The starting design is a 74-residue minibinder against a PqqD family protein from Pseudomonadota. Every structure and effect on binding described here is a prediction model's best guess, and none has been measured.

Target: MDGFMNAVTRFHRPRWVIARVIDDKTVLYQADSGEVFYLEGTAVAMWRWIAERDDFTMDDLAQAMSAAFAGDPDQMRAEIKTFIDDLVEQSLLHIGEAAACR

Starting binder: GEERELSEEEKELLRELKKRPIRILGENKENDIEIETDEEAIYFKKNGKTIFEIPWEELIKMAKELGKIIKRNQ

The predicted pose of the binder on its target:
Amino acid sequence: MDGFMNAVTRFHRPRWVIARVIDDKTVLYQADSGEVFYLEGTAVAMWRWIAERDDFTMDDLAQAMSAAFAGDPDQMRAEIKTFIDDLVEQSLLHIGEAAACR
Amino acid sequence: GEERELSEEEKELLRELKKRPIRILGENKENDIEIETDEEAIYFKKNGKTIFEIPWEELIKMAKELGKIIKRNQ
């Protein structure tokens, strides 16, 4: 794996993804794959945070979720990594270059 | 009624939407959400009770809105 996500790895939403929020539920549509995604549990809060910004690092998201949710920090970080990996695999996030930190 | 005539573009989009799996992202430790569909909608159920429903027409609207956003940002 290009498996080191370092402190400068940045993620962003690709242009062909759209979300709909209905009664605090979130559905994503990826137009390139044609697939529909229903977000469950803490994924709703994580995506809402992601949607409010142009790009972010895994540490940015981890810090935001630690402020919002009580729980084991190590388990939270593992769940965040799993979620980010899933989003990247489904092309709901893309990995960008670390242009601002060359 | 409840149904209006879909354009040919909308019919094709609906056909493509129905071919693809519907996925759940998030807490997968207990896989207790069931997905059902009919002619009208996708239903997400927990313990036999619908907890969320999204009409196919809403997904068509999402896809069309995305197309407008992509064109504007070109």
């Amino acid at each position: 794996m290009d498996g080191f996500m370092n402190a400068v790895t940045r993620f962003h939403r690709p242009r062909w993804v759209i979300a709909r929020v209905i009664d605090d539920k979130t559905v994503l549509y990826q137009a390139d794959s044609g697939e529909v995604f229903y977000l469950e549990g803490t994924a709703v809060a994580m995506w809402r945070w992601i949607a409010e910004r142009d790009d972010f690092t895994m540490d940015d998201l981890a810090q935001a979720m630690s402020a919002a949710f009580a729980g084991d920090p190590d388990q939270m970080r593992a769940e965040i990594k799993t979620f980010i990996d899933d989003l990247v695999e489904q092309s709901l996030l893309h990995i960008g270059e670390a242009a601002a930190c060359r | 009624g409840e149904e209006r005539e879909l354009s040919e573009e909308e019919k094709e989009l609906l056909r493509e939407l129905k071919k693809r799996p519907i996925r759940i992202l998030g807490e997968n430790k207990e896989n207790d959400i069931e997905i059902e569909t009919d002619e009208e909608a996708i239903y997400f159920k927990k313990n036999g009770k619908t907890i969320f429903e999204i009409p196919w027409e809403e997904l068509i609207k999402m896809a069309k809105e995305l197309g407008k956003i992509i064109k504007r940002n070109q």

The binder's first strand pairs with a target strand, with backbone hydrogen bonds running from binder R23 and L25 to target V36, Y38 and E40. Binder I24, F44 and F52 gather around target Y38, while the binder's second helix lies across target W16 through R20 and reaches target V27 and Y29. Each mutant is built from the best design so far, the incumbent, and compared with it.

## Mutant 1: L13->T, L25->Q

Binder L13, in the first helix, only grazes target Y29, while L25 rests against target F37 and L39. The pair is predicted to be highly damaging. T13 has no steady contact, and Q25 reaches target L87 but loses F37 and the backbone bond to E40. A polar amide probably suits this hydrophobic patch poorly, though either substitution could contribute.

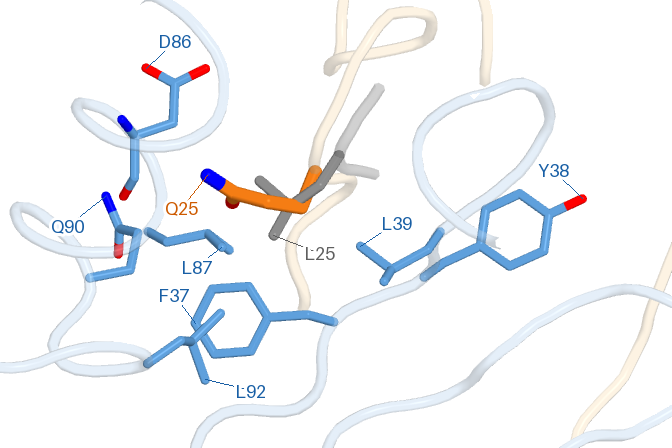
Binder L25->Q near target F37, Y38 and L39, with the old side chain gray, the new one orange and target residues blue. Here and below, any dashes link polar atoms that lie close in one sampled model; some don't hold up in repeat predictions, and the text doesn't count them.

## Mutant 2: F44->Y

Binder F44, on the third strand, leans on target Y38. Adding a hydroxyl is predicted to be very damaging. Y44 still meets target Y38, but binder L25 and I33 both lose their hold on target E40. The hydroxyl may be hard to accommodate without shifting the neighboring strand.

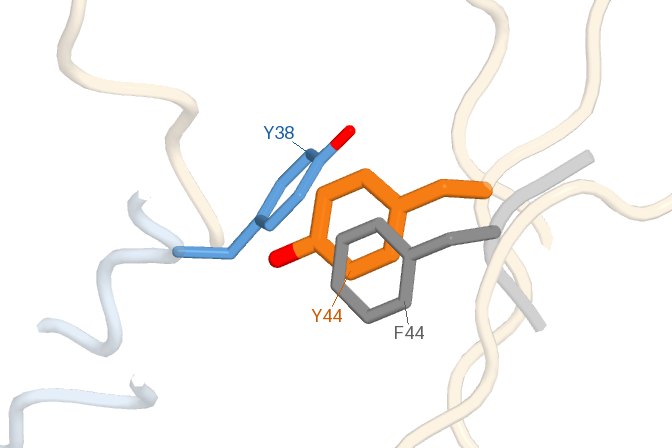
Binder F44->Y beside target Y38.

## Mutant 3: M62->V, E65->R

In the binder's second helix, M62 covers target I18, A19, R20 and V27, and E65 touches target I18. These substitutions are predicted to be severely damaging. No reliable binding pose emerges. Plausibly, valine is too short and a poor helix former, or arginine repels target R20.

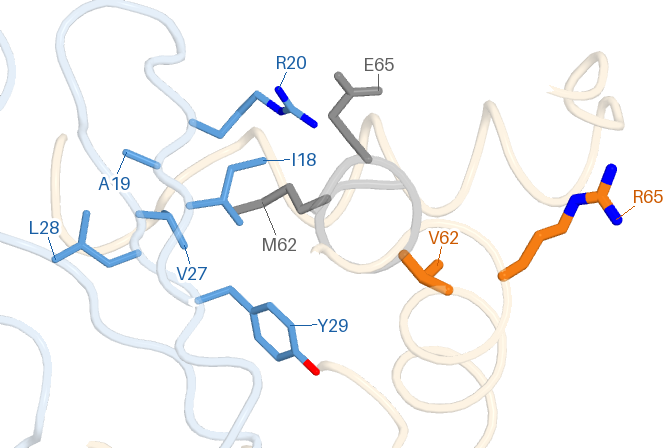
Binder M62->V and E65->R, overlaid on the incumbent's pose near target I18, R20 and V27.

## Mutant 4: L25->Q

Here the only change is to binder L25, which lies against target F37 and L39. It is predicted to be highly damaging. Q25 keeps both neighbors but again loses the backbone bond to target E40. Glutamine therefore does harm without L13->T, probably by putting a polar group on a greasy surface.

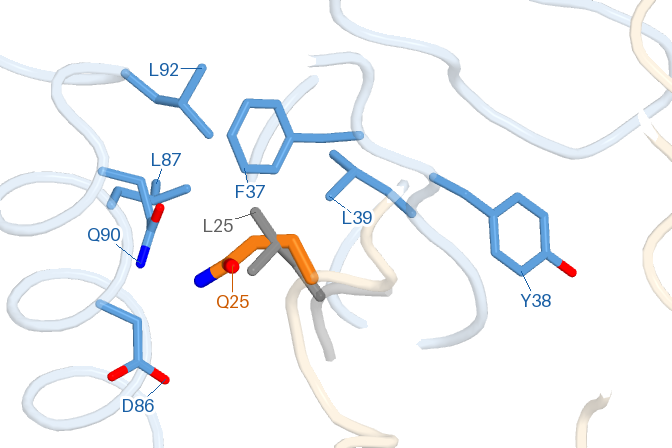
Binder L25->Q with target F37, L39 and L87.

## Mutant 5: L25->F

The same binder leucine, next to target F37 and L39, becomes aromatic. The result is predicted to be strongly damaging. F25 adds contacts with target F83, D86, L87, Q90 and L92, yet the backbone bond to target E40 disappears. The larger ring may reach these residues at the expense of strand pairing, so touching more surface need not help.

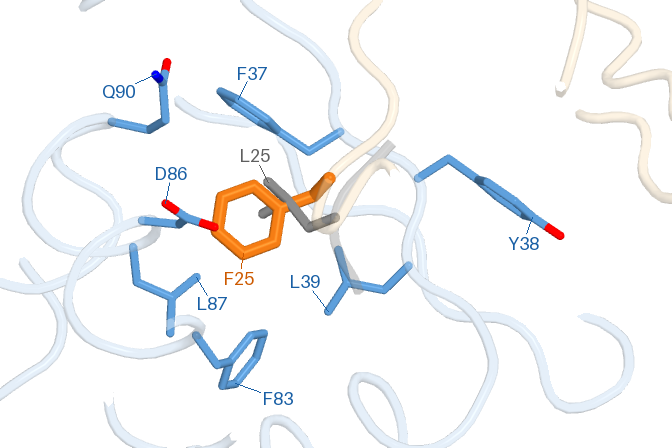
Binder L25->F among target F37, L39, F83 and L87.

## Mutant 6: L66->A

Binder L66, in the second helix, sits on target W16, V17 and I18. Trimming it is predicted to be advantageous, and this mutant becomes the incumbent. A66 touches target I18 and Y29, and binder M62 now also reaches target L28 and Y29. The smaller side chain probably lets the helix settle more comfortably against the target's sheet.

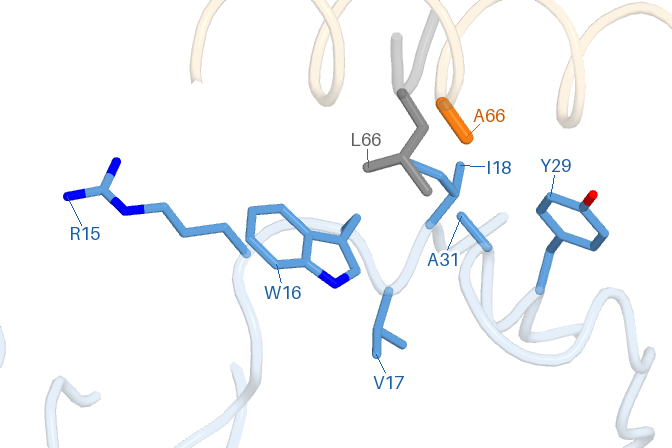
Binder L66->A near target W16, V17, I18 and Y29.

## Mutant 7: R23->E

In the incumbent, binder R23 lies over target F37 and makes backbone bonds to target V36 and Y38. Reversing its charge is predicted to be severely damaging. The binder adopts a different pose, in which E23 has no lasting contact. Repulsion from target E35, the arginine's salt-bridge partner in the starting design, is a likely cause.

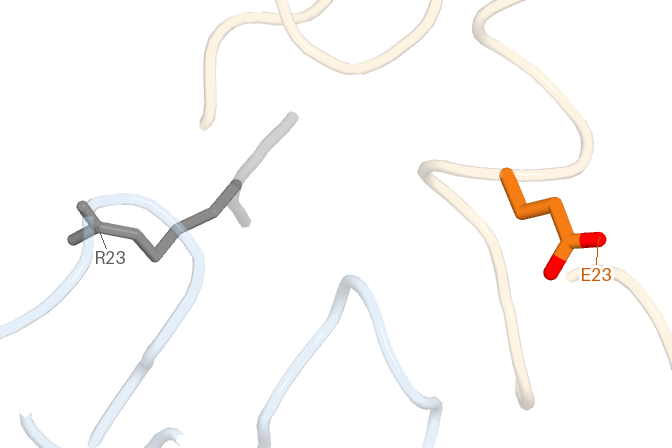
Binder R23->E, with the incumbent overlaid on the mutant's pose and no target residue near enough to draw.

## Mutant 8: R23->K, I24->L, M62->L

Binder R23 and I24 touch target F37 and Y38 respectively, and M62 spans target I18, R20 and V27 through Y29. Together these conservative substitutions are predicted to be very damaging. K23 forms a salt bridge with target E35 and a hydrogen bond to target Q90, and L24 keeps target Y38. However, L62 loses target V27 and L28, and the backbone bond to target E40 goes. Side-chain shape seems to matter, though no single substitution can be blamed.

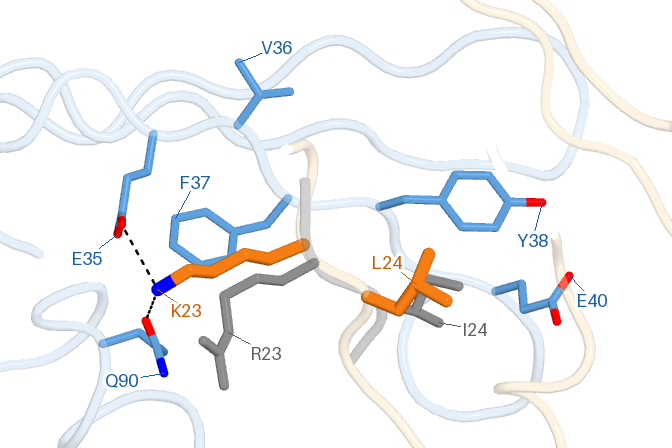
Binder R23->K and I24->L with target E35, F37, Y38 and Q90.

## Mutant 9: I33->Y, E58->L

Binder I33, in a loop, touches target E40, and E58, in the second helix, forms a salt bridge with target R20. This mutant is predicted to be damaging. Y33 gains a hydrogen bond to target E40, while L58 rests against target R20 and I22. Losing the charge pair may outweigh those gains.

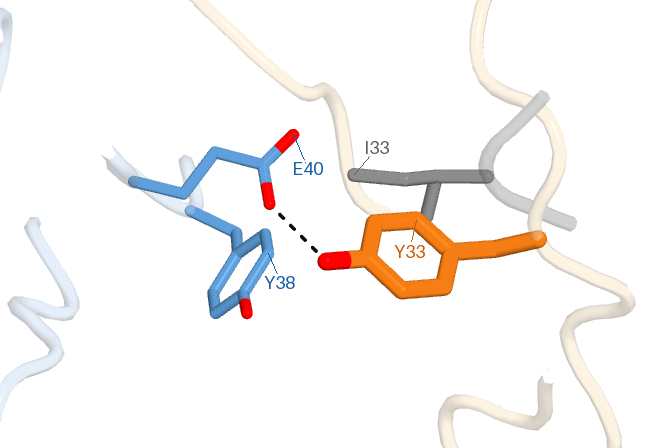
Binder I33->Y beside target Y38 and E40.

## Mutant 10: R20->K, K46->R

Binder R20, in a loop, hydrogen-bonds to the backbone of target S33 and touches G34 and E35. Binder K46, on the third strand, pairs with target E40. The swap is predicted to be advantageous, and both substitutions carry forward. The new residues keep the same charges and partners, so the contacts do not explain the gain.

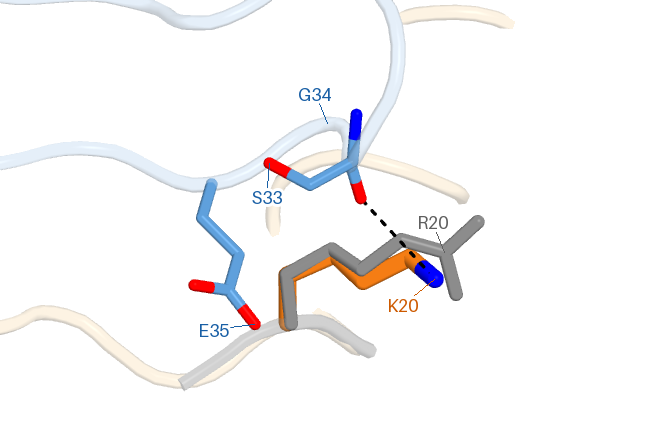
Binder R20->K next to target S33, G34 and E35.

## Mutant 11: A63->G, A66->M, I70->V

Along the binder's second helix, A63 meets target Y29, A66 meets target I18 and Y29, and I70 meets target W16. The trio is predicted to be highly damaging. M66 spreads over target R15 through I18 and A31, but G63 only skims target Y29 and V70 has no stable partner. Renewed bulk at 66 may lift the helix, and glycine may destabilize it.

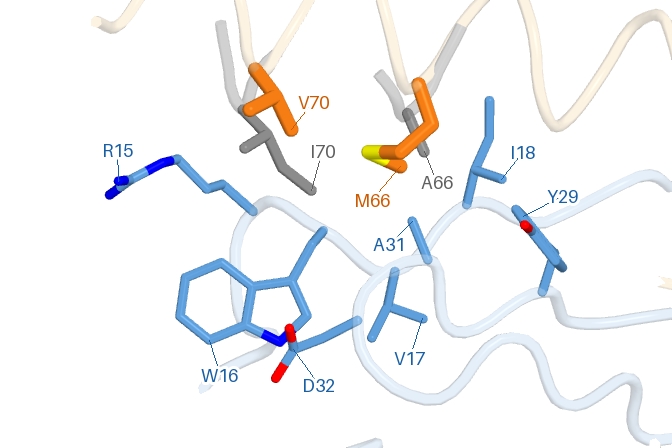
Binder A66->M and I70->V near target R15, W16, I18 and Y29.

## Mutant 12: R23->L, F44->H, L59->Q

Binder R23 has a salt bridge to target E35 in this incumbent, F44 touches target Y38, and L59, in the second helix, covers target V36. Replacing all three is predicted to be strongly damaging. L23 loses the salt bridge and the backbone bond to target V36, and binder R46 parts from target E40. H44 and Q59 keep their neighbors, with Q59 adding a hydrogen bond to target Y38. Lost charge pairs and added polarity in a hydrophobic region could both contribute.

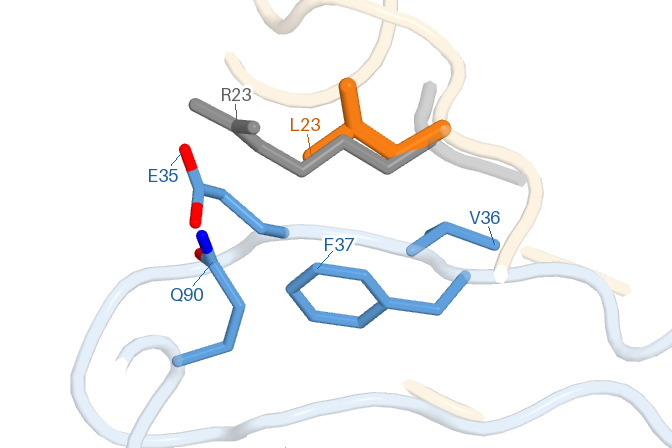
Binder R23->L with target E35, V36 and F37.

## Mutant 13: K20->R, P21->A, R46->E

Binder K20 sits against target S33 through E35, its loop neighbor P21 brushes target E35 and V36, and R46 pairs with target E40. The combination is predicted to be severely damaging. The binder cannot be placed with confidence. Repulsion between E46 and target E40 is a natural suspect, although removing proline could also loosen the loop.

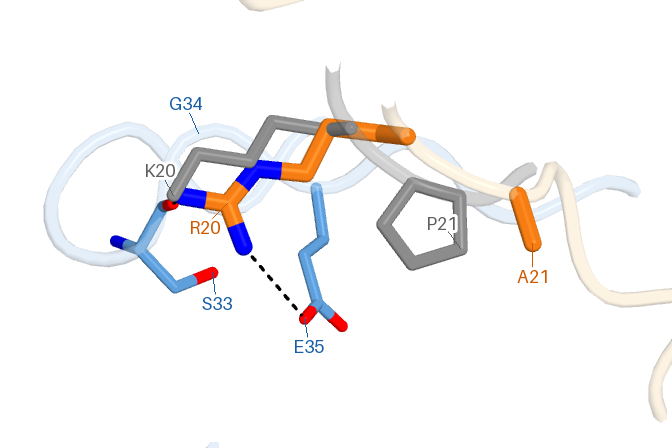
Binder K20->R and P21->A near target S33, G34 and E35.

## Mutant 14: I22->S, R46->K, L59->H

Binder I22, on the first strand, lightly touches target V36, which L59 contacts more fully, and R46 bridges to target E40. This set is predicted to be very damaging. There is no trustworthy pose to inspect. Since lysine at 46 makes the salt bridge in earlier designs, the two polar replacements around target V36 are the likelier cause.

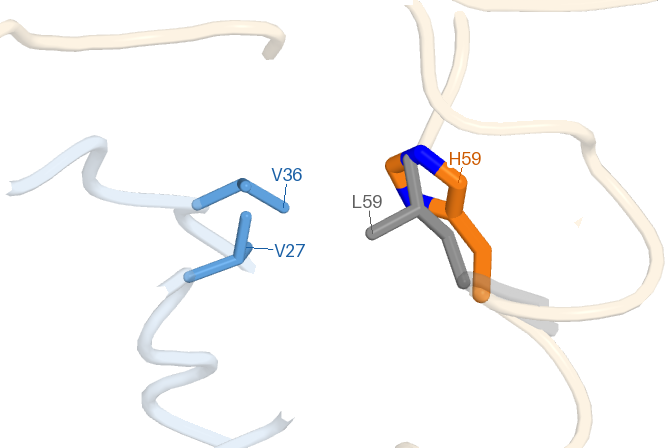
Binder L59->H beside target V27 and V36.

## Mutant 15: I33->V, A41->R

Binder I33 now lies against target Y38 and E40, while A41, on the third strand, has no regular target contact. The substitutions are predicted to be tolerated, with essentially no change, and the incumbent stays. V33 only grazes those two target residues and R41 finds no partner, suggesting some latitude at these positions.

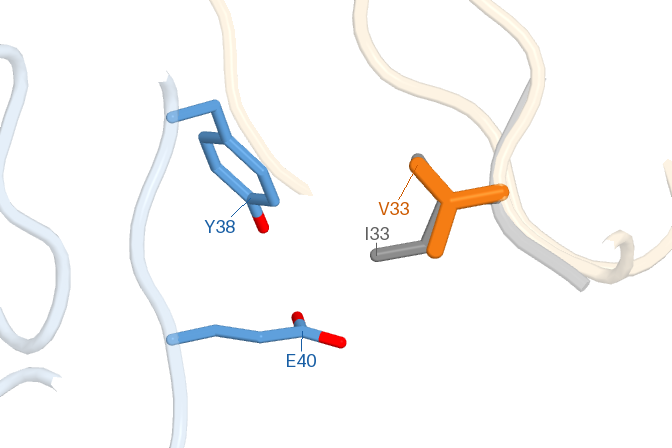
Binder I33->V with target Y38 and E40.

## Mutant 16: P21->F, F44->I

Binder P21 skims target E35 and V36, and F44 rests on target Y38. Changing both is predicted to be highly damaging. The pose shifts, with F21 on target V36 and I44 lacking any steady contact. Isoleucine may be unable to stand in for the ring at 44, though the new ring at 21 could also redirect docking.

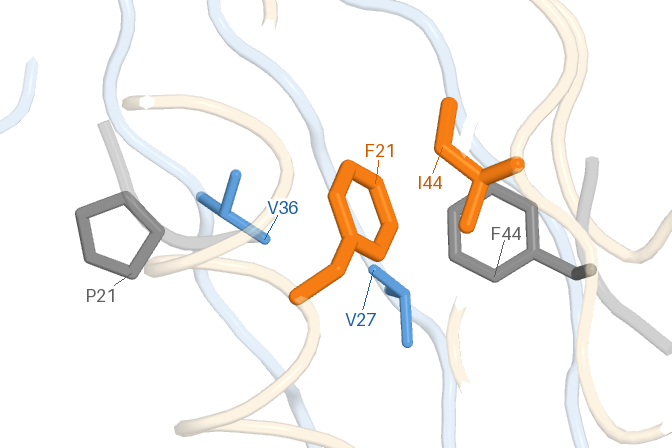
Binder P21->F and F44->I near target V27 and V36, with the incumbent overlaid on the mutant's pose.

## Mutant 17: K19->R, I33->V, G67->L

Binder K19 and G67, in the first and second helices, have no consistent target contact, while I33 touches target Y38 and E40. This mutant is predicted to be advantageous, and all three substitutions enter the incumbent. V33 keeps target Y38, and R19 and L67 stay off the interface, so the contacts offer no explanation. Leucine favors a helix more than glycine does and may steady the binder, but its effect is not isolated.

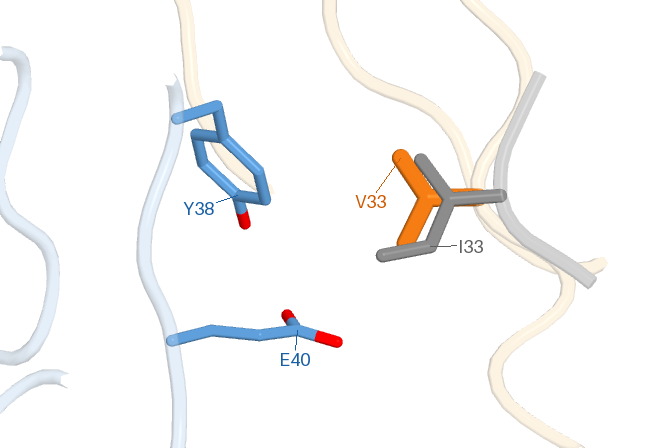
Binder I33->V next to target Y38 and E40.

## Mutant 18: K20->R, L25->R

Binder K20 engages target S33 through E35, and L25 lies on target F37 and L39. The two arginines are predicted to be strongly damaging. Binder R20 loses target E35, while R25 keeps its neighbors and adds target Q90. Charge on the hydrophobic patch is probably the larger problem, consistent with glutamine's result there.

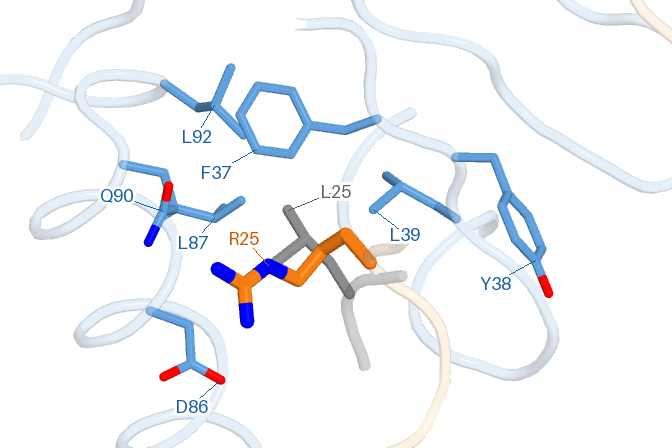
Binder L25->R among target F37, L39 and Q90.

## Mutant 19: A63->E

Binder A63 faces target Y29 from the second helix. Glutamate here is predicted to be damaging. E63 still touches target Y29, so the cost may come from fitting a larger, charged group against the ring.

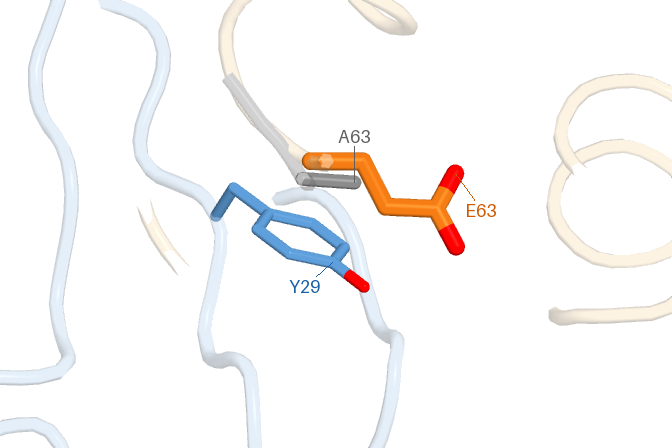
Binder A63->E beside target Y29.

## The resulting design

The best design overall is mutant 17, carrying K19->R, R20->K, I33->V, K46->R, L66->A and G67->L. Together these are predicted to be highly advantageous over the start, and the interface is modelled with confidence.

Final binder: GEERELSEEEKELLRELKRKPIRILGENKENDVEIETDEEAIYFKRNGKTIFEIPWEELIKMAKEALKIIKRNQ

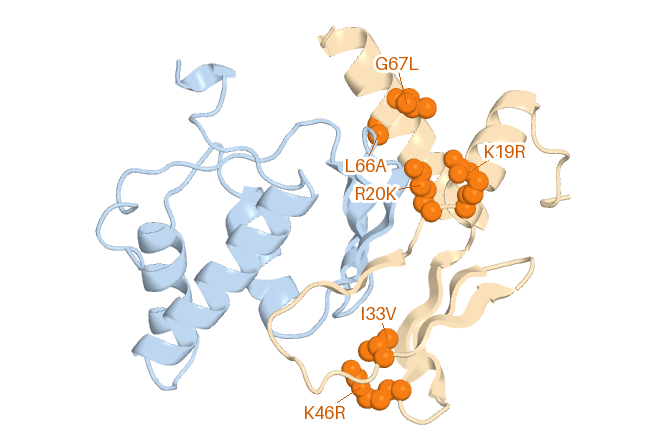
The whole final complex, with the target pale blue, the binder pale orange and side chains that differ from the start as orange spheres.

## What this target wants

The predictions favor a binder strand paired with target V36 through Y38. On that strand they prefer arginine at 23, opposite target E35, and leucine at 25, against target F37 and L39. Polar, charged and aromatic replacements at 25 all fare much worse.

Around target V36 and Y38 they favor hydrophobic binder side chains: I24, L59 and a plain phenylalanine at 44. Binder F52 also contacts this region but is untested. On the second helix, the preferred pattern is a long, flexible M62 with small alanines at 63 and 66 facing target Y29.

The favored designs also match the surrounding polar groups, with binder K20 at the backbone of target S33, R46 opposite target E40, and E58 opposite target R20. Much of that evidence comes from combined substitutions, so individual roles are less certain.

The predictions argue against acidic residues facing target E35 or E40, polar groups in the hydrophobic patches, and extra bulk at binder 25, 63 or 66, even when it adds contacts.